Designing an antibody Fv against an archaeal YggU-family protein

A glutamate on a helix of the target, an archaeal ACR protein of the YggU family, meets three loops of the starting antibody's heavy chain. Around it lie other acidic residues, hydrophobic strand residues and a loop carrying lysine and arginine. The structures here are computed, as is every verdict on whether a change strengthens, weakens or preserves binding; nothing was measured.

Target: MKVNVRVIPNSKKEDIVIDGEKLKIHLKAKAINNEANKSLIELLSEHYNKRKSEIKIVRGLKSRNKVVKIL

Starting Fv: VH: EVQLQQSGTVLARPGASVKMSCKASGYTFTKDNMHWVKQRPGQGLEWIGTINPSRGWTSYNQKFKGKAKLTAVTSASTAYMEVSSLTNEDSAVYYCTRTDKELRIFFVYWGQGTSVTVSS VL: DVLMTQTPLSLPVSLGDQASISCRSSQSHFFENLPKFLEWYLQKPGQSPKLLIYKASQRASGVPDRFSGSGSGTDFTLKISRVEAEDLGVYYCFQTILTFTFGGGTKLEIK

Here is the predicted structure of the unmutated complex.
Amino acid sequence: MKVNVRVIPNSKKEDIVIDGEKLKIHLKAKAINNEANKSLIELLSEHYNKRKSEIKIVRGLKSRNKVVKIL
Amino acid sequence: EVQLQQSGTVLARPGASVKMSCKASGYTFTKDNMHWVKQRPGQGLEWIGTINPSRGWTSYNQKFKGKAKLTAVTSASTAYMEVSSLTNEDSAVYYCTRTDKELRIFFVYWGQGTSVTVSS
Amino acid sequence: DVLMTQTPLSLPVSLGDQASISCRSSQSHFFENLPKFLEWYLQKPGQSPKLLIYKASQRASGVPDRFSGSGSGTDFTLKISRVEAEDLGVYYCFQTILTFTFGGGTKLEIK
Repeated sequence: MKVNVRVIPNSKKEDIVIDGEKLKIHLKAKAINNEANKSLIELLSEHYNKRKSEIKIVRGLKSRNKVVKIL
Repeated sequence: EVQLQQSGTVLARPGASVKMSCKASGYTFTKDNMHWVKQRPGQGLEWIGTINPSRGWTSYNQKFKGKAKLTAVTSASTAYMEVSSLTNEDSAVYYCTRTDKELRIFFVYWGQGTSVTVSS
Repeated sequence: DVLMTQTPLSLPVSLGDQASISCRSSQSHFFENLPKFLEWYLQKPGQSPKLLIYKASQRASGVPDRFSGSGSGTDFTLKISRVEAEDLGVYYCFQTILTFTFGGGTKLEIK
């Protein structure tokens, strides 16, 4: 399954807002980097009840707009 | 024995807010996510959102973002949902329900429901 | 949006009949692993929903073996081999791909 993700960094809280086929994800991380991507994977693994290895960012590693594959 | 005990029936006026509770027992409250589900009279089930009690992480159905607010107090093993700016459309039974992360079941145990009636 | 369409809406039966309830996802092109995400719930009158089936075909603890789940792709079925009075109520399918979505429900009732 592939989902479109919009990351909003520098947030006070971390949450996911599901709007149809798109996810809006607030992260505490101040920038879009490897640490933010790690937090994104942790959040999605918790939300979908999946292992971190079952969550892959397949597009937009350095972008706020990402495509994530969930196995 | 796992139990989710929800707070009692609420009668409210339009424009008010209601905060309802879901007290967990019989398991480690912080190990599994808590979900909230809405059911209007004579209608189906609708997922509102989820909270991870240990990290405070939340997930919302966009329809309920800004309408519902999920919190948890881990020392009291209690999840809360506040529904604001009440209208007749918010009259429903609200359930809390727990994930089982090991079996990958989303709604394994359910509370008895909290009935909210908003007088129009 | 993801829709979970259940058919029939109402299923009148006699006790001892076989019953079959269908659930179909509108997102056929995105769901390679749908069985892993599909659950069935029964809500008896005046009660909270109760888990029957998870991962499309796995019975929850305490669920009689007259209940069976099957399906693949976007089409899933719950079967009851011999309906008993305790089986009456509304059946919901549920999936967690993209959104967390319940089907509209199927009411199992006596003719």

HC and LC mark the antibody's heavy and light chains, numbered sequentially along each rather than by an antibody scheme. Each variant is built on and compared with the reference, the best design so far.

1. What does HC Gly56Gln do in CDR-H2, where the glycine only grazes target Glu14? Predicted binding is about unchanged. The glutamine finds no lasting partner, so its added length seems to go unused, and the reference stays.

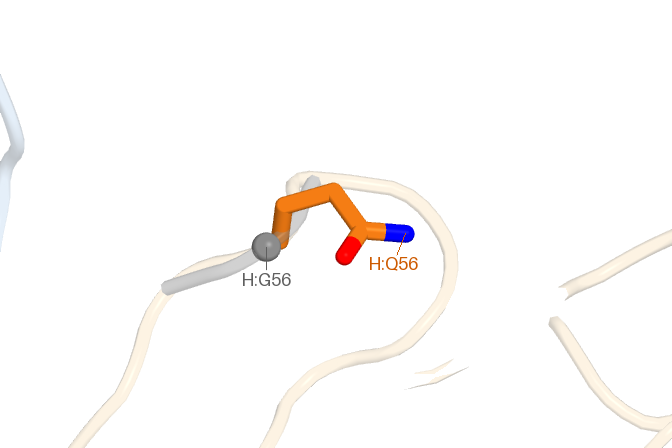
HC Gly56Gln, with no target residue near enough to draw; close-ups show old side chains in gray, new ones in orange and target residues in blue. Each close-up shows one of several predicted models, with close polar atoms joined by dashes; the discussion ignores those that don't recur across predictions.

2. How does HC Asp100Tyr + HC Ile105Phe + LC Leu98Val fare? The two CDR-H3 residues brush target Asn49, while the CDR-L3 leucine rests on target Met1, Val3 and Glu21. The variant is far inferior by the score and is dropped. No reliable complex emerges. Two new rings may crowd CDR-H3, or valine may cover too little, but the effects cannot be separated.

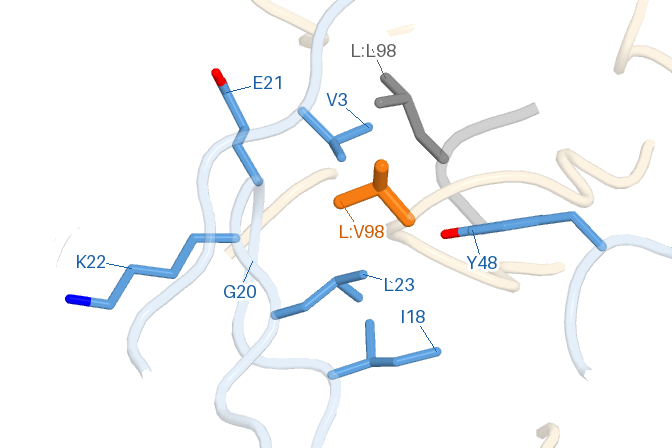
LC Leu98Val, with target Val3, Ile18, Gly20, Glu21, Leu23 and Tyr48.

3. Does LC Phe30Leu matter, given that this CDR-L1 ring has no stable target contact? The score hardly moves, and the reference stands. Leucine only skims target Met1 and Glu21, suggesting that little depends on an aromatic ring here.

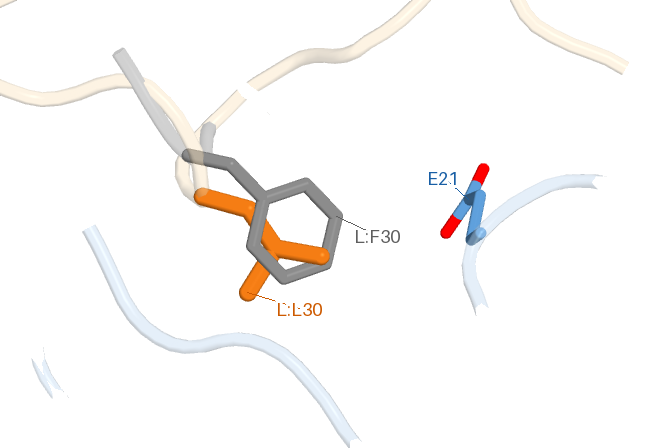
LC Phe30Leu beside target Glu21.

4. What follows from LC Thr99Arg, at a CDR-L3 threonine lying against target Ile18 and Gly20? It is expected to reduce affinity and is set aside. The complex cannot be modelled with confidence, though a long, charged side chain plausibly fits badly against this nonpolar spot.

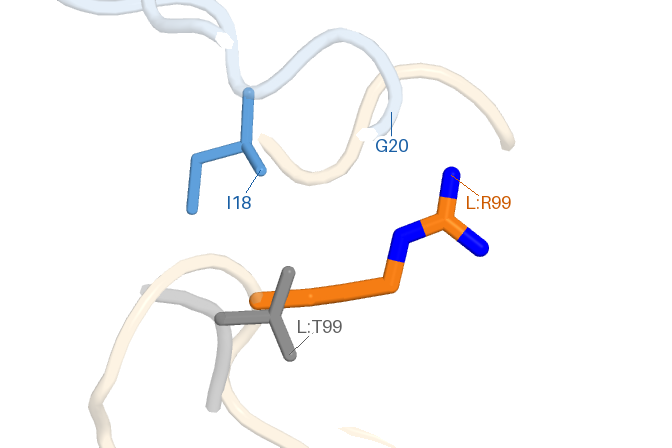
LC Thr99Arg, with target Ile18 and Gly20.

5. What about HC Thr58Asn + HC Arg104Phe + LC Leu98Thr? HC Thr58 pairs its backbone with that of target Ile16. HC Arg104 forms a salt bridge with target Glu54 but sits near the like charges of target Lys50 and Arg51, and LC Leu98 covers target Met1, Val3 and Glu21. The variant comes out level and is not kept. Asparagine preserves the backbone bond, phenylalanine lies along target Asn49, Lys50 and Arg51 without bonding to Glu54, and threonine touches target Val3, Gly20 and Glu21. Gains and losses may cancel.

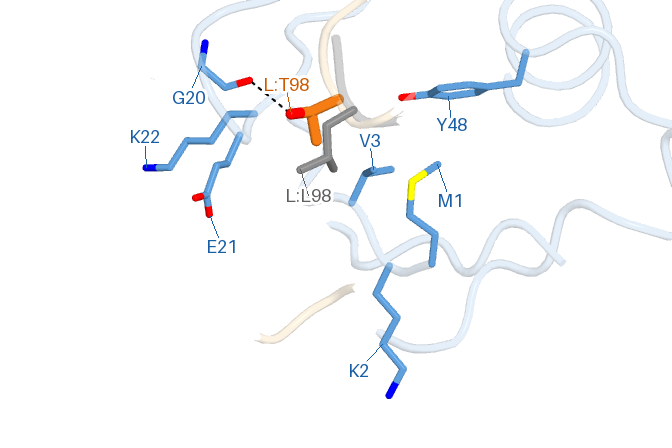
LC Leu98Thr, with target Met1, Val3, Gly20 and Glu21 among its neighbours.

6. HC Asn52, in CDR-H2, hydrogen-bonds to target Glu46, the helix glutamate, so what happens with HC Asn52Asp? The variant is predicted to bind more weakly and is discarded. No dependable pose is found. Aspartate has nearly the same shape, but it probably replaces a hydrogen-bond donor with a charge that repels the glutamate.

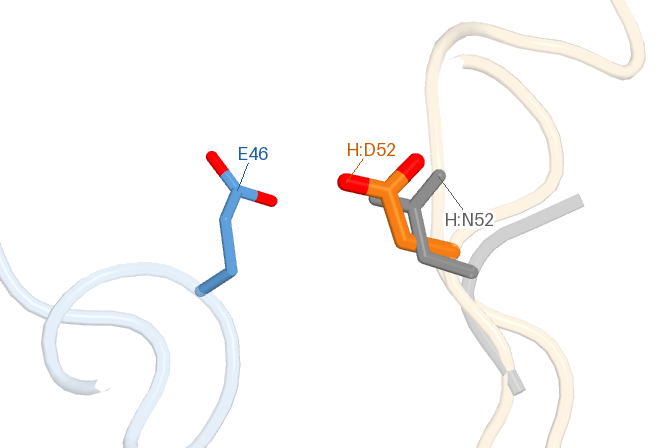
HC Asn52Asp next to target Glu46.

7. How does LC Phe30Met compare, again replacing the ring that lacks a firm partner? Expected affinity is much the same, leaving the reference in place. Methionine makes only glancing contact with target Lys2 and Glu21, so the position looks tolerant of different hydrophobic shapes.

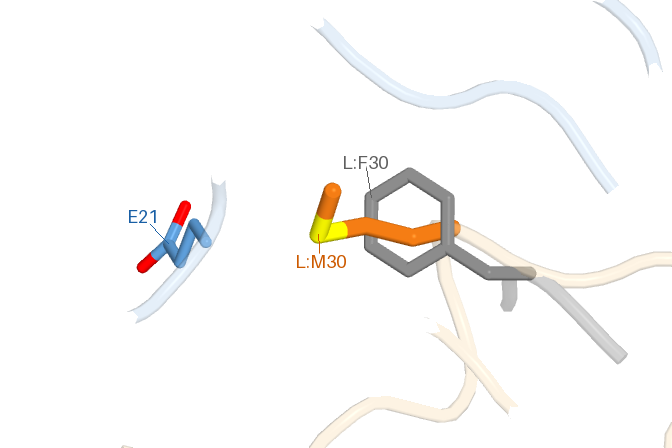
LC Phe30Met beside target Glu21.

8. What is the effect of HC Phe107Leu, at a CDR-H3 residue with no consistent hold on the target? The score registers no real difference, and the substitution is not kept. Leucine makes no lasting contact either, which may explain the indifference.

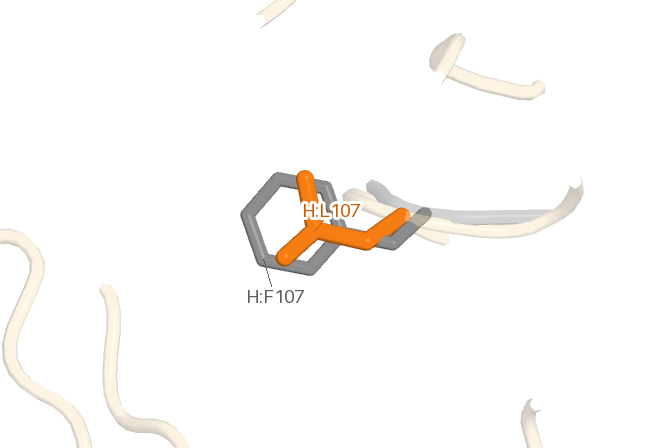
HC Phe107Leu, with no target residue close enough to show.

9. Where does HC Ser59Thr + LC Ile97Leu + LC Phe100Leu lead? The serine hydrogen-bonds to target His47, the isoleucine leans on target Met1, and the phenylalanine lies against target His47 and Tyr48. Predicted binding holds steady, as does the reference. Threonine now contacts target Ile16, LC Leu97 keeps Met1 and adds a backbone bond to target Tyr48, and LC Leu100 scarcely reaches His47. New CDR-H3 contacts with target Asn49 may offset what is lost.

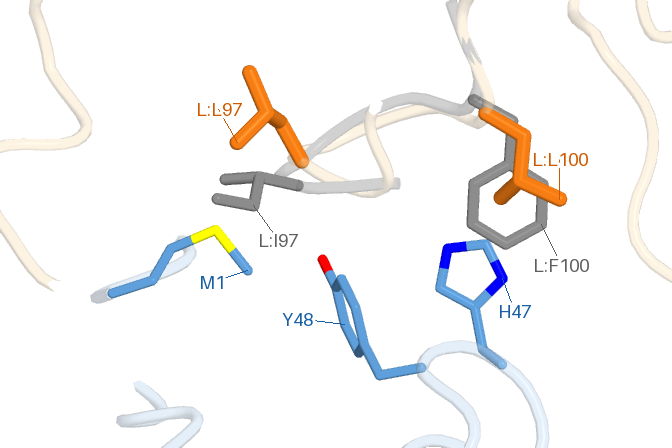
LC Ile97Leu and LC Phe100Leu, with target Met1, His47 and Tyr48.

10. What comes of HC Lys101Arg, where the CDR-H3 lysine forms a salt bridge with target Glu46 and touches target Asn49? It is expected to enhance affinity, and the variant becomes the reference. Arginine rests against Glu46 and hydrogen-bonds to the backbone of target Ser45 and Lys50. Meanwhile HC Arg55 gains salt bridges with target Glu14 and Glu46. The benefit may come from a better fit at the helix end or from this wider rearrangement.

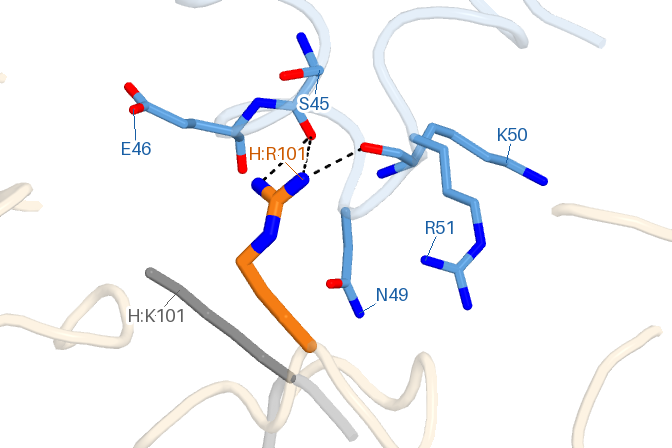
HC Lys101Arg, with target Ser45, Glu46, Asn49, Lys50 and Arg51.

11. How does HC Arg104Gln fare, replacing the arginine that pairs with target Glu54 close to target Lys50 and Arg51? The variant is predicted to bind far more tightly and takes over as the reference. Glutamine hydrogen-bonds to Glu54 and lies against Lys50, while the backbones of HC Asp100 and Ile105 gain bonds to target Asn49. A neutral amide likely removes repulsion while keeping a polar link. The phenylalanine of variant 5 also removed the charge, but lacked that link and came with other substitutions.

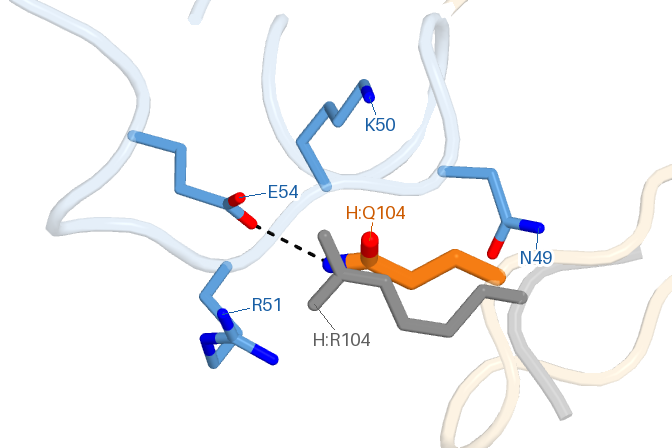
HC Arg104Gln, with target Asn49, Lys50, Arg51 and Glu54.

12. What does HC Ser54Arg + HC Ile105Glu + HC Val108Pro bring? The serine and valine have no regular target partners, and the isoleucine bonds to target Asn49 through its backbone. The variant is superior by the score, and all three substitutions enter the reference. HC Arg54 forms salt bridges with target Glu42 and Glu46, and neighbouring HC Arg55 gives up its bridge to Glu46 and bonds to target Ser39. The new glutamate keeps the backbone bond, and proline stays off the target. Charge pairing along the acidic helix is a plausible cause, though no substitution is tested alone.

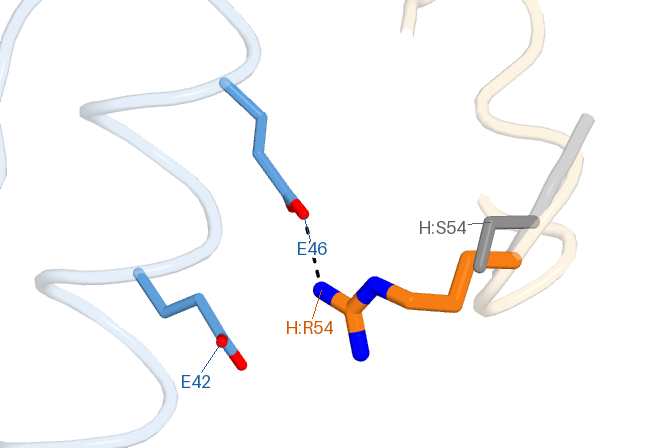
HC Ser54Arg, with target Glu42 and Glu46.

13. What does LC Ile97Leu do by itself, now that the isoleucine both touches target Met1 and bonds through its backbone to target Tyr48? Predicted affinity is essentially the same, so isoleucine stays. Leucine reproduces both contacts, suggesting that either branched shape serves.

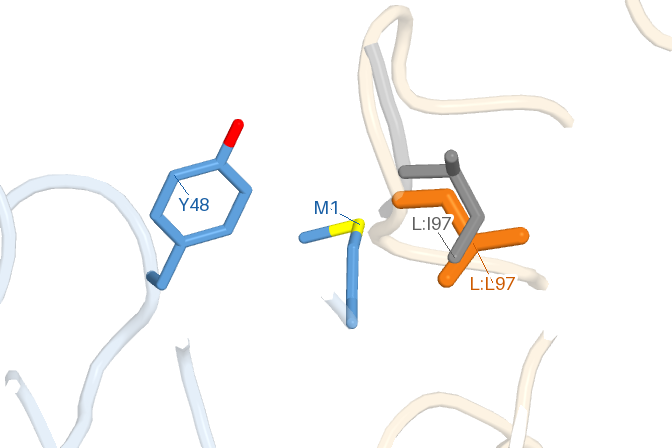
LC Ile97Leu, with target Met1 and Tyr48.

14. And HC Arg101Ile, where arginine hydrogen-bonds to target Ser45 and the Lys50 backbone while resting on Glu46? The two designs are about equal by the score, and arginine is retained. Isoleucine nestles against target Glu46 and Asn49 and makes a backbone bond to the latter. Neither positive charge nor side-chain hydrogen bonding appears essential here, so arginine's advantage over lysine may owe more to fit.

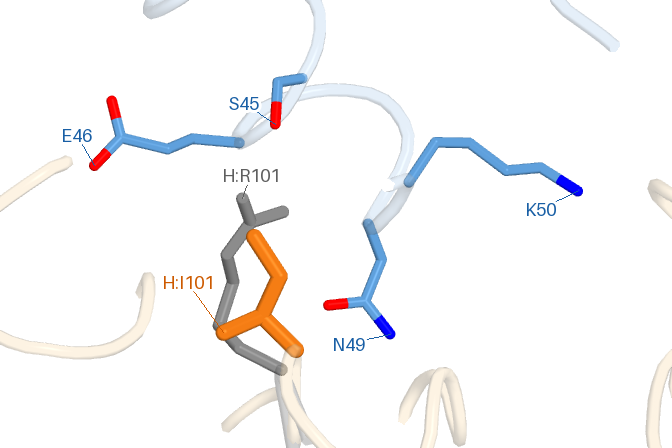
HC Arg101Ile, with target Ser45, Glu46, Asn49 and Lys50.

15. What results from HC Asn52Thr + HC Arg54Lys + LC Lys36Leu? The asparagine bonds to target Glu46, the arginine bridges to target Glu42 and Glu46, and the CDR-L1 lysine's backbone bonds to target Lys50. Weaker binding is predicted, so the reference is kept. Threonine only grazes Glu46, HC Lys54 finds no stable partner, and leucine just brushes target Lys50 and Leu71. HC Arg55 also lets go of target Ser39 and Leu43. A loosened CDR-H2 network probably contributes, but no single substitution can be blamed.

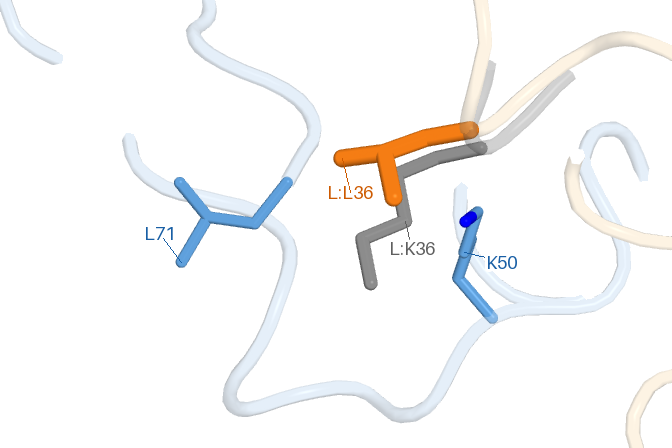
LC Lys36Leu, with target Lys50 and Leu71.

The best design overall is variant 12, carrying HC Ser54Arg + HC Lys101Arg + HC Arg104Gln + HC Ile105Glu + HC Val108Pro. Its interface is modelled with confidence, and it is predicted to bind far more tightly than the start.

Final Fv: VH: EVQLQQSGTVLARPGASVKMSCKASGYTFTKDNMHWVKQRPGQGLEWIGTINPRRGWTSYNQKFKGKAKLTAVTSASTAYMEVSSLTNEDSAVYYCTRTDRELQEFFPYWGQGTSVTVSS VL: DVLMTQTPLSLPVSLGDQASISCRSSQSHFFENLPKFLEWYLQKPGQSPKLLIYKASQRASGVPDRFSGSGSGTDFTLKISRVEAEDLGVYYCFQTILTFTFGGGTKLEIK

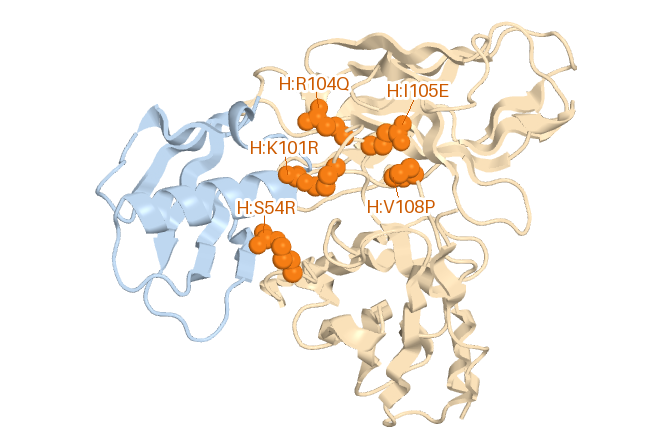
The final complex, with the target in pale blue, the binder in pale orange and side chains that differ from the start as orange spheres.

What does this target want from a binder? At its acidic patch of Glu14, Glu42 and Glu46, the predictions favor hydrogen-bond donors and positive charge: HC Asn52, HC Arg55 and probably HC Arg54. Beside the basic loop they favor a neutral polar side chain, HC Gln104, which in the final model bonds to target Arg51 and Glu54. At HC position 101, arginine or isoleucine is preferred to lysine.

Backbone bonds from CDR-H3 to target Asn49 and from HC Thr58 to target Ile16 complete the polar framework. Hydrophobic side chains supply the packing: HC Trp57 on target Ile16, Leu43 and His47, HC Phe106 and LC Phe100 on target Tyr48, and LC Phe37 and Ile97 on target Met1. The predictions argue against an acid facing target Glu46, a positive charge beside target Lys50 and Arg51, and a long charged residue at LC position 99, where threonine is favored.